The target is a thioredoxin domain-containing protein from Cystobacterineae.

Target sequence: MAVVSLDSRSFGPTLGRPGTLLIDWWARWCSPCRIFGPVFEGMAERYPDITFARVEVNGQPELVEVMGVQVLPTLMVFRDGFLLLHHVGVLLEPMLEDVIRQALALDMDEVRRKLAEYRASQARVRVGLHGV

Starting nanobody, numbered sequentially along its chain: QVQLVESGGGLVQAGGSLKVSCAASGRSISFTPMAWFRQAPGKEREFVSGIDSNGNTKYADSVKGRFTISRDNTKNTVSLQMDSLKPEDTAVYYCAATLLLKGPYTRVSDLDYWGQGTQVTVSS

Structure prediction before any mutation:
């Protein structure tokens, strides 16, 4: 699958899809992004059932602010609209594949149960639920 | 599912050092928040130290400056180096992990997988 570029119009609908979504937050001026971009694209070819997307941050200042992206590259991993990972920095192929395998192995019924417990708790409920 | 096994506990004199390790199997812990908790006799299980998915660390005030948490992704282990040990550090030390790849790890309710613990005893 080709990596899709997201903007403010396509971000919400893409996030709303069921399944696994990886987002590479990047910029043209970001030297480490030149290392991560090819790794991300190569992985997309290997996992056609996963949505691989990218957001160029200079064109999307509102998305950057809402999603709390401060350092590039940033990788976000979602399943069924839930943010599972917010990772700052370059991941090379073995580590990116490890992230993907961990995301695919999660039991989403357990994840939903845990997140429901966090929402019921009075402390630290909002961590990790950006854009939801 | 992840299985956590602690090792390295033992008897040590006050002022001494000890390293406990936690081996994980069944899944990689490279991006998993991990924590050490401890439980002294008659007390509740309390947070000692943790490491998040990006490698940032936290420490309870009582151990700050004396204990160091580290993660070895090659061995799939998390370790706690304990220096300047005091009798008050005597406890069963538990390794724990979250289900989520992101989220808090400083409360017992935040952790989903637990080891069986390793005894650390610090004599006067």
């Amino acid at each position: 699958m080709a990596v899709v570029s997201l903007d403010s119009r396509s971000f919400g609908p893409t996030l709303g899809r069921p399944g696994t979504l990886l987002i590479d937050w990047w910029a043209r001026w970001c030297s480490p992004c030149r290392i991560f971009g090819p790794v991300f694209e190569g992985m997309a070819e290997r996992y056609p059932d996963i949505t691989f997307a990218r957001v160029e941050v200079n064109g999307q200042p509102e998305l950057v602010e809402v999603m709390g992206v401060q350092v590039l590259p940033t990788l976000m991993v979602f399943r069924d609209g839930f943010l599972l990972l917010h990772h700052v920095g370059v991941l090379l192929e073995p580590m990116l594949e490890d992230v993907i395998r961990q995301a695919l192995a999660l039991d989403m019924d357990e994840v939903r149960r845990k997140l429901a417990e966090y929402r019921a708790s009075q402390a630290r409920v909002r961590v990790g639920l950006h854009g939801v | 599912q992840v299985q956590l096994v602690e090792s390295g506990g033992g008897l040590v004199q006050a002022g001494g050092s000890l390293k406990v390790s936690c081996a994980a199997s069944g899944r990689s812990i490279s991006f998993t928040p991990m924590a050490w908790f401890r439980q002294a006799p008659g007390k509740e299980r309390e947070f000692v130290s943790g490491i998040d998915s990006n490698g940032n660390t936290k420490y309870a005030d009582s151990v700050k400056g004396r204990f160091t948490i580290s993660r070895d992704n090659t061995k799939n282990t998390v370790s706690l180096q304990m220096d300047s040990l005091k009798p008050e550090d005597t406890a069963v030390y538990y390794c724990a992990a979250t289900l989520l790849l992101k989220g808090p790890y400083t409360r017992v309710s935040d952790l989903d997988y637990w080891g069986q613990g390793t005894q650390v005893t610090v004599s006067s």

None of these binders has been made or assayed; all structures and outcomes are computed predictions.

## Round 1: S30G, D110S, L111N

What do S30G, D110S and L111N do to the starting nanobody?

Prediction: The variant is far less likely to bind, by the model. Originally, binder S30 grazes target M95 and D98, the backbone of binder D110 hydrogen-bonds to target K114, and binder L111 has no lasting contact. The variant cannot be placed reliably, so no single substitution can be blamed. The starting design remains the current lead.

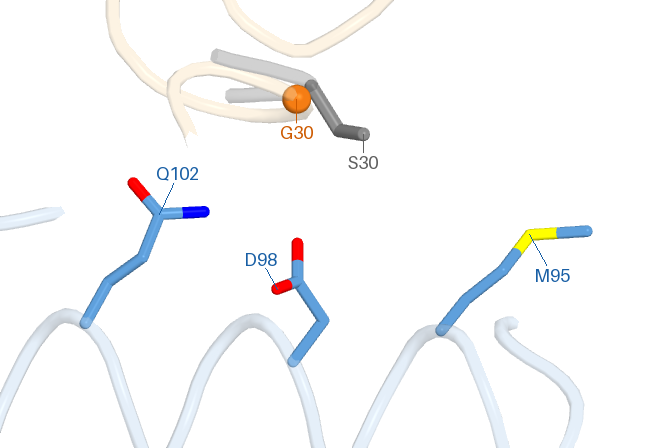
S30G is shown near target M95, D98 and Q102, with the old side chain gray, the new residue orange and the target residues blue. Here and below, any dashes link polar atoms that lie close in one sampled model; a bond that most other predictions lack is treated as absent in the text.

## Round 2: S28D, S30R, L101M

How does the nanobody fare with S28D, S30R and L101M?

Prediction: The set is expected to enhance affinity, and all three enter the current lead. In CDR3, L101 rests against target Q102, whereas M101 also reaches target L85, V99 and A103. In CDR1, R30 lies against target M95, which serine only grazed. Binder D28 loses serine's hydrogen bond to target D98 and puts a like charge beside it, but its backbone bonds to target Q102. Binder T98 gains a hydrogen bond to target K114, while binder F31 and L99 leave target M95 and E110, respectively. Flexible methionine plausibly suits its largely nonpolar patch, though its share of the gain is not isolated.

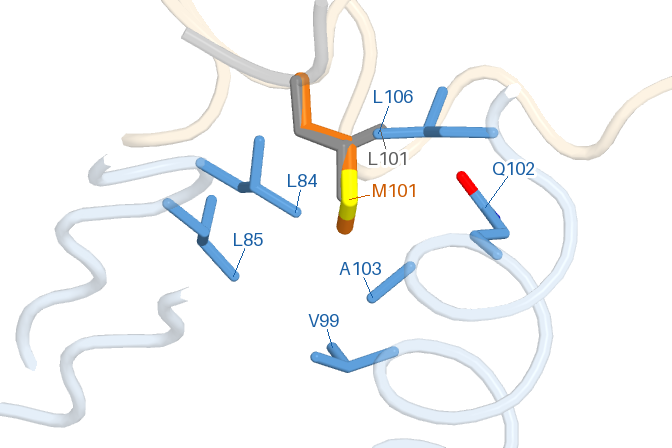
L101M is shown among target L84, L85, V99, Q102, A103 and L106.

## Round 3: D112G

What follows from D112G, near the end of CDR3?

Prediction: This variant scores far below the current lead. Binder D112 forms a salt bridge with target K114, and with glycine there the model finds no dependable pose. Glycine frees the backbone as well as removing the charge, so the cause may be a looser CDR3 rather than the missing bridge.

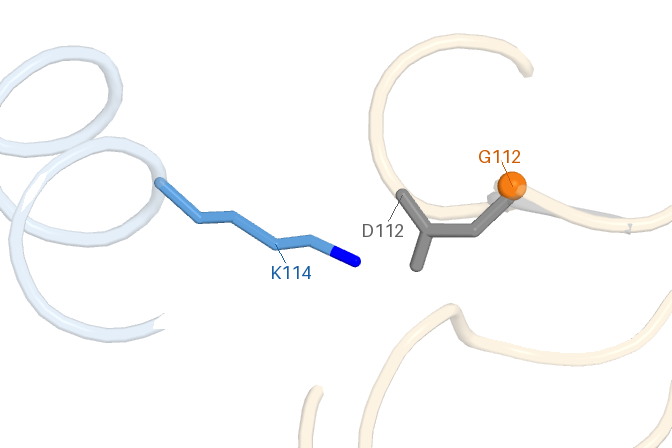
D112G is shown beside target K114, with the variant laid onto the earlier design's pose.

## Round 4: L99N, S109R, D112G

What if D112G comes with L99N and S109R?

Prediction: The combination is expected to reduce affinity sharply. In the current lead, binder L99 touches target V111, while binder S109 skims target K114, the partner of binder D112. The variant's placement is uncertain. Polar asparagine may suit a valine neighbor poorly, but D112G alone already gives a large drop.

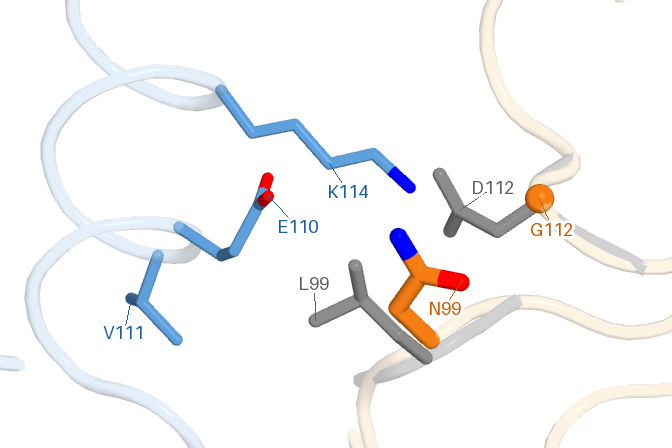
L99N and D112G are laid onto the earlier design's pose, near target E110, V111 and K114.

## Round 5: F31Y

Does the hydroxyl added by F31Y in CDR1 matter?

Prediction: The variant is less likely to bind, by the model. Both rings sit against target L91 and V99. Elsewhere, binder T98 loses its hydrogen bond to target K114, binder L99 regains target E110, and binder M101 gains a backbone bond with target L84. A hydroxyl may be unwelcome in nonpolar surroundings, but these mixed changes do not settle the cause.

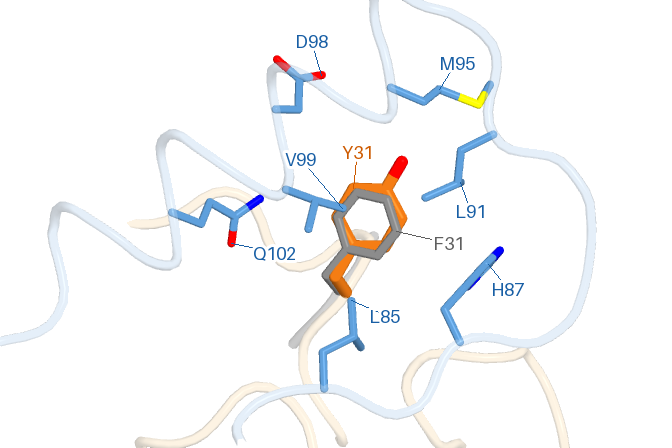
F31Y is shown with target residues including H87, L91, M95 and V99.

## Round 6: K102S

What is the effect of K102S in CDR3?

Prediction: It scores above the current lead and is carried forward. Binder K102 lies along target L83 and L84; serine instead hydrogen-bonds to the backbone of target L84. A small hydroxyl side chain probably suits this strand better than a long, charged one beside leucines.

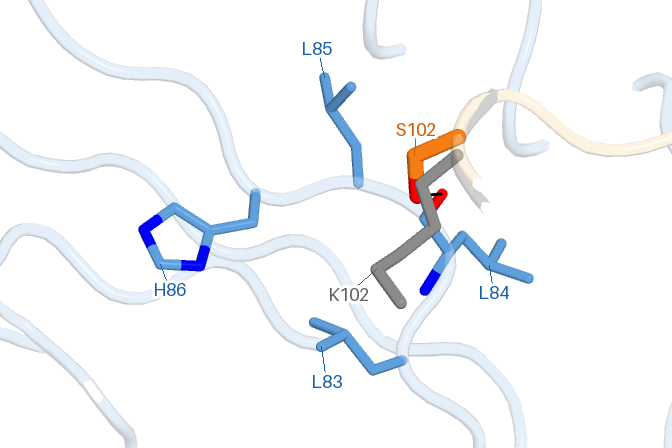
K102S is shown beside target L83, L84, L85 and H86.

## Round 7: S53N

How does S53N in CDR2 change the picture?

Prediction: S53N is expected to enhance affinity and joins the current lead. Serine only brushes target L85 and H87, while asparagine settles against target L85 and hydrogen-bonds to the backbone of target H86. Its longer amide seems to close a gap to the strand.

Neighboring contacts adjust too. Binder N54 gains contact with target V88 but loses its hydrogen bond to target H87. Binder S102 trades its side-chain bond to target L84 for contact with target L85, and binder M101 pairs backbones with target L84.

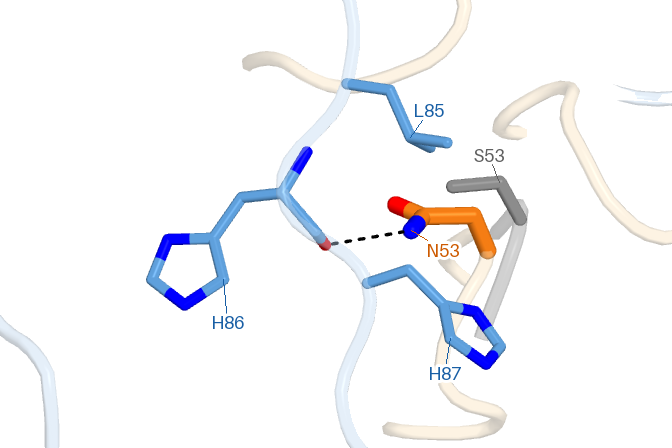
S53N is shown beside target L85, H86 and H87.

## Round 8: M101Y

What happens when M101Y places an aromatic ring in CDR3?

Prediction: By the model, the variant is much less likely to bind. Methionine nestles among target L85, V99, Q102, A103 and L106. Tyrosine keeps the backbone bond to target L84, leans on that residue and hydrogen-bonds to target Q102, but loses target V99, A103 and L106. Binder R27 also leaves target Q102. The rigid ring apparently fits this patch less well than a flexible chain.

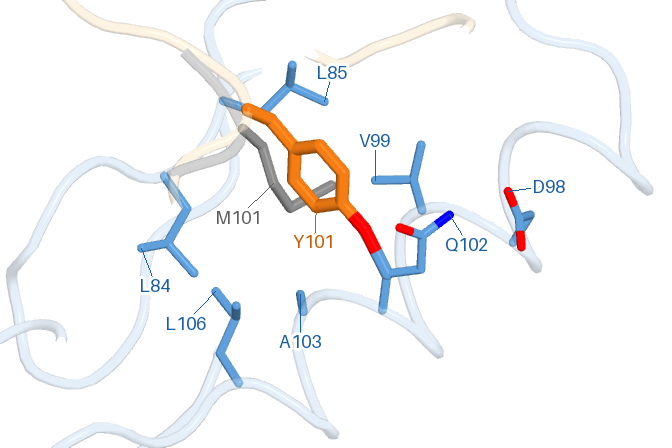
M101Y is shown with target residues including L84, L85, V99, Q102, A103 and L106.

## Round 9: P104E

Where does P104E in CDR3 leave the design?

Prediction: It scores below the current lead. Proline makes faint contact with target Y118, glutamate finds no steady partner, and binder R27 loses target Q102. These contacts explain little; proline may help shape the loop.

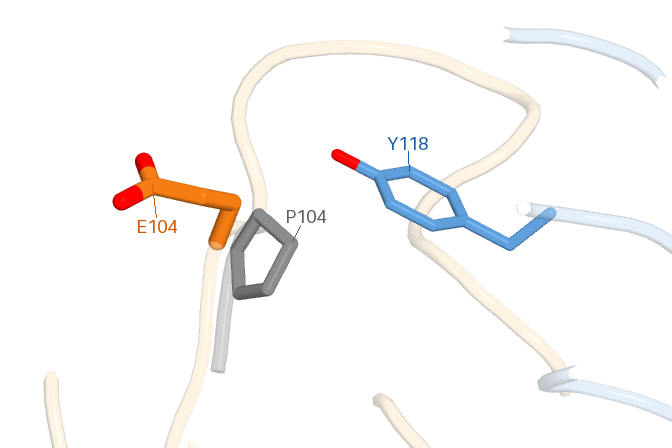
P104E is shown near target Y118.

## Round 10: F31Y, L99A, L100D

What comes of combining F31Y, L99A and L100D?

Prediction: Together they are expected to reduce affinity greatly. Binder F31 touches target V99, and binder L99 and L100 cover target V111 and K114 on a helix. No trustworthy pose emerges for the variant. Shrinking one leucine and charging the other could spoil that nonpolar cover, and F31Y was unfavorable alone in an earlier design.

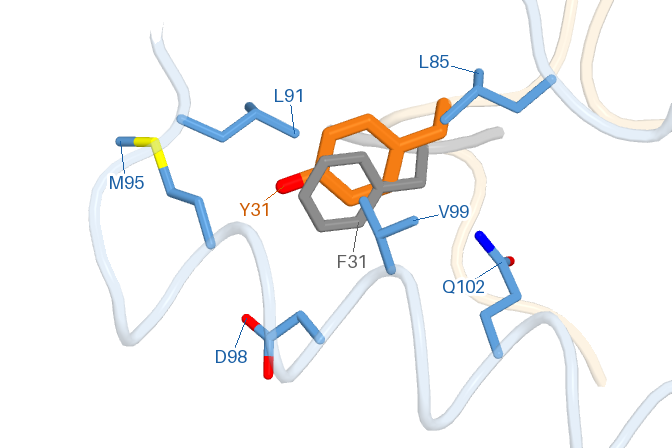
F31Y is shown with target residues including L91, M95, V99 and Q102.

## Round 11: R30S, L99R, M101F

How do R30S, L99R and M101F compare with the current lead?

Prediction: The variant scores far below it. Binder S30 lacks arginine's salt bridge to target D98 and scarcely reaches target M95. Binder R99 touches target L106 in place of E110, V111 and K114. Binder F101 keeps most of methionine's neighbors but loses target L106 and the backbone bond to target L84. Target Q102 gains a hydrogen bond from binder R27 and loses its bond with binder D28. Any of the three substitutions could contribute.

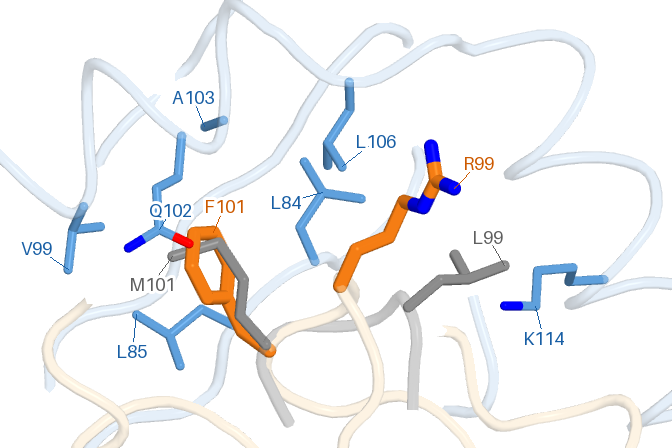
M101F and L99R are shown with target residues including L84, V99, L106 and K114.

## Round 12: D28T, M101Y, S102G

What does the model make of D28T, M101Y and S102G?

Prediction: It finds the variant far less likely to bind. In the current lead, binder M101 and S102 both pair with the backbone of target L84, and the backbone of binder D28 bonds to target Q102. The new contacts cannot be assigned with confidence. M101Y, very costly alone, could be enough to explain the result.

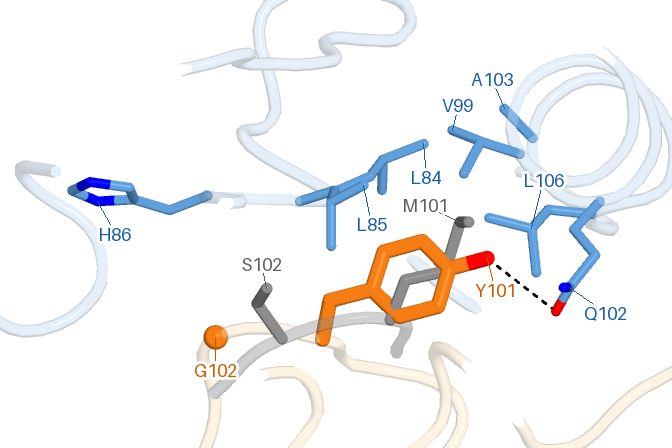
M101Y and S102G are shown with target residues including L84, L85, H86 and Q102.

## Round 13: N54R, T98Q, L100H

What results from N54R in CDR2 with T98Q and L100H in CDR3?

Prediction: This set is expected to reduce affinity substantially. Binder N54 hydrogen-bonds to the backbone of target H86 and V88, binder T98 now just skims target K114, and binder L100 rests on target V111 and K114. The variant has no reliable pose. Arginine may be too long to reproduce the strand bonds and histidine too polar for the helix, but neither is tried alone.

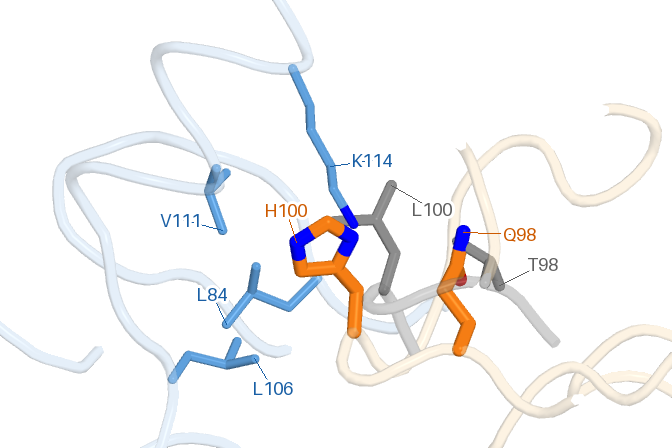
L100H and T98Q are shown near target L84, L106, V111 and K114.

## Round 14: T32S, P104I, D110F

How does the design respond to T32S, P104I and D110F?

Prediction: It scores far below the current lead. Binder I104 and F110 both press against target Y118, and the binder backbone bonds to target K114 from S109 as well as position 110. However, binder S32 loses threonine's hydrogen bond to target Q102, and binder L100 comes away from target K114. The added contacts seemingly cannot offset those losses or a change in loop shape.

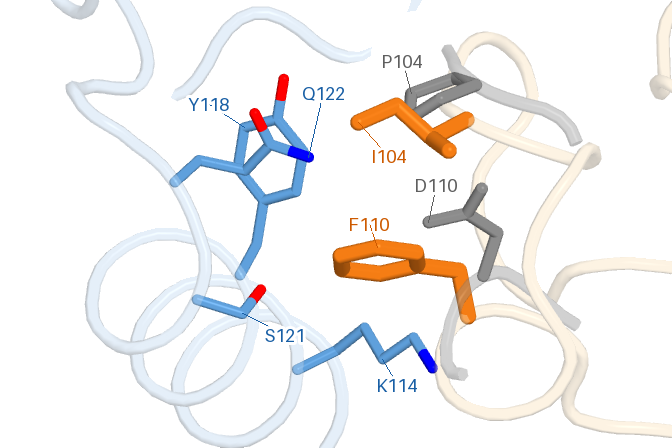
D110F and P104I are shown near target K114, Y118, S121 and Q122.

## Round 15: S102G

What does S102G do on its own?

Prediction: The model rates this variant much less likely to bind. Glycine keeps the backbone pairing with target L84 but loses serine's contact with target L85 and its hydrogen bond to the backbone of target H86. Binder P104 sits closer to target Y118. Serine probably both secures the strand and restrains the loop.

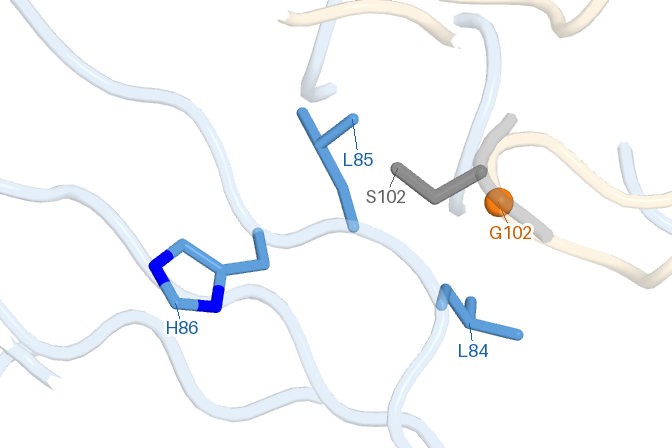
S102G is shown beside target L84, L85 and H86.

## Round 16: D28L

What happens when D28L removes a negative charge from CDR1?

Prediction: D28L is expected to reduce affinity. Leucine ends the like-charge pairing with target D98 and keeps the backbone bond to target Q102, although binder R27 loses contact with that glutamine. Relieving repulsion would ordinarily help, so the contacts offer no clear explanation.

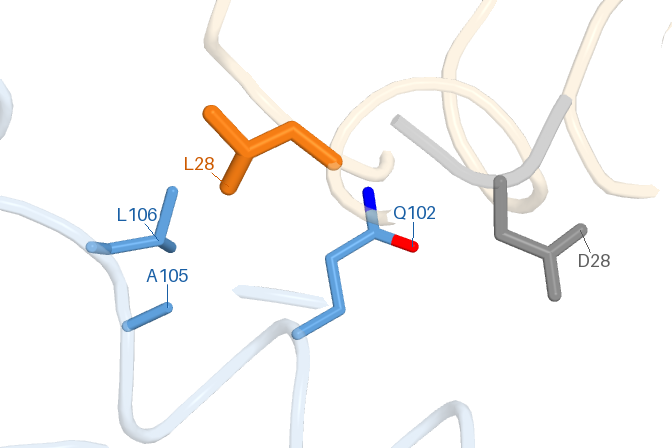
D28L is shown near target Q102, A105 and L106, with the old binder laid onto the new pose.

## Round 17: R27Y, N54A, D112E

What is the joint effect of R27Y, N54A and D112E?

Prediction: The variant scores far below the current lead. Binder R27 lies against target Q102, binder N54 bonds to the target strand at H86 and V88, and binder D112 pairs with target K114. The model cannot position the variant with confidence. Alanine lacks asparagine's hydrogen-bonding amide, making N54A a plausible but unisolated cause.

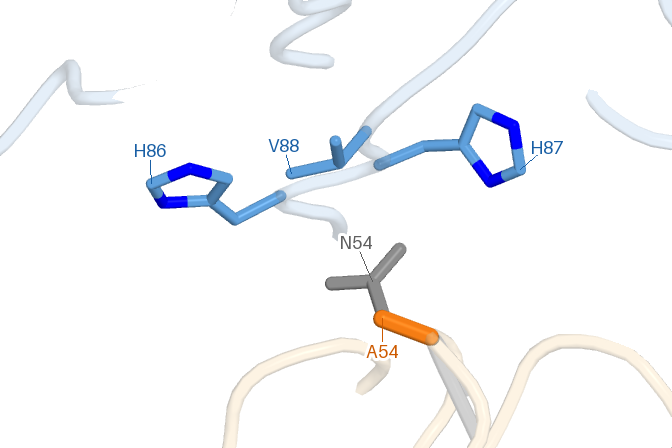
N54A is laid onto the earlier design's pose beside target H86, H87 and V88.

## Round 18: D112A

How does D112A fare?

Prediction: It scores about level with the current lead, which stays unchanged. Alanine gives up the salt bridge and hardly reaches target K114. Binder Y113 gains a hydrogen bond to target E110, as does binder S102 to the backbone of target L84. Binder R27, N54 and L100 lose their links to target Q102, H86 and K114, respectively. The bridge thus appears dispensable, suggesting that D112G suffered from glycine's flexibility, although it was tried in an earlier design.

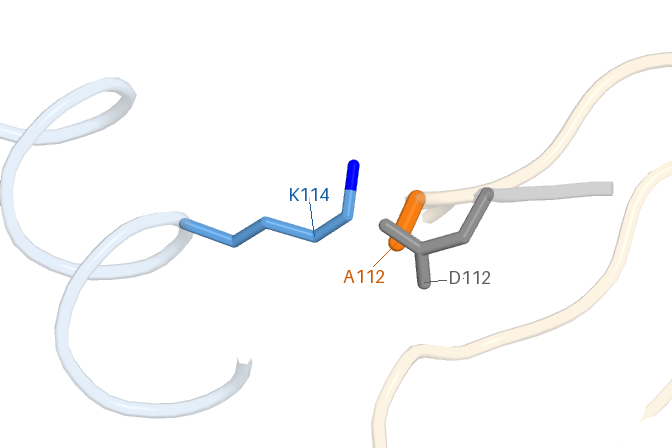
D112A is shown beside target K114.

## What the predictions favor

The best design carries S28D, S30R, S53N, L101M and K102S. It scores far above the starting nanobody, and its interface is predicted with moderate confidence.

Final sequence: QVQLVESGGGLVQAGGSLKVSCAASGRDIRFTPMAWFRQAPGKEREFVSGIDNNGNTKYADSVKGRFTISRDNTKNTVSLQMDSLKPEDTAVYYCAATLLMSGPYTRVSDLDYWGQGTQVTVSS

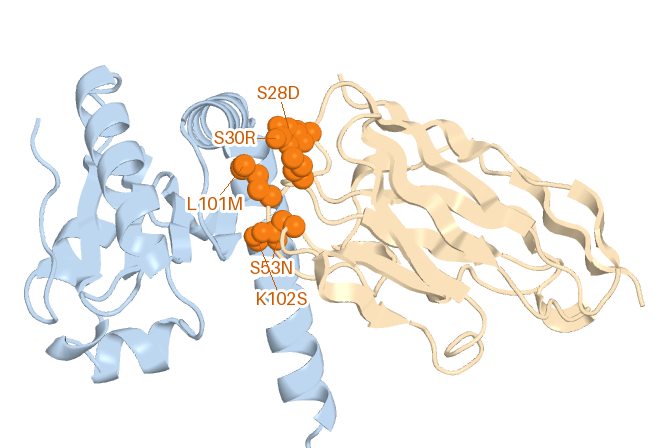
The final complex is shown with the target pale blue, the binder pale orange and the side chains that differ from the start as orange spheres.

Along the target strand from L84 to V88, the predictions favor compact polar side chains that bond to backbone: asparagine at binder positions 53 and 54, and serine, rather than lysine or glycine, at 102. At binder position 101, they favor flexible, nonpolar methionine spanning target L85, V99, Q102, A103 and L106.

On the helices, the preferred design keeps binder F31 against target V99, binder T32 bonded to target Q102, binder R30 paired with target D98, and binder L99 and L100 over target V111 and K114. Support for binder positions 30, 32, 54, 99 and 100 comes only from combined substitutions. Binder D28 is preferred to leucine despite the nearby like charge, while binder position 112 accepts aspartate or alanine.

In the binder, the predictions argue against glycine at 102 or 112, tyrosine at 31 or 101, and glutamate for P104. More tentatively, they disfavor small, polar or charged replacements for the leucines at 99 and 100.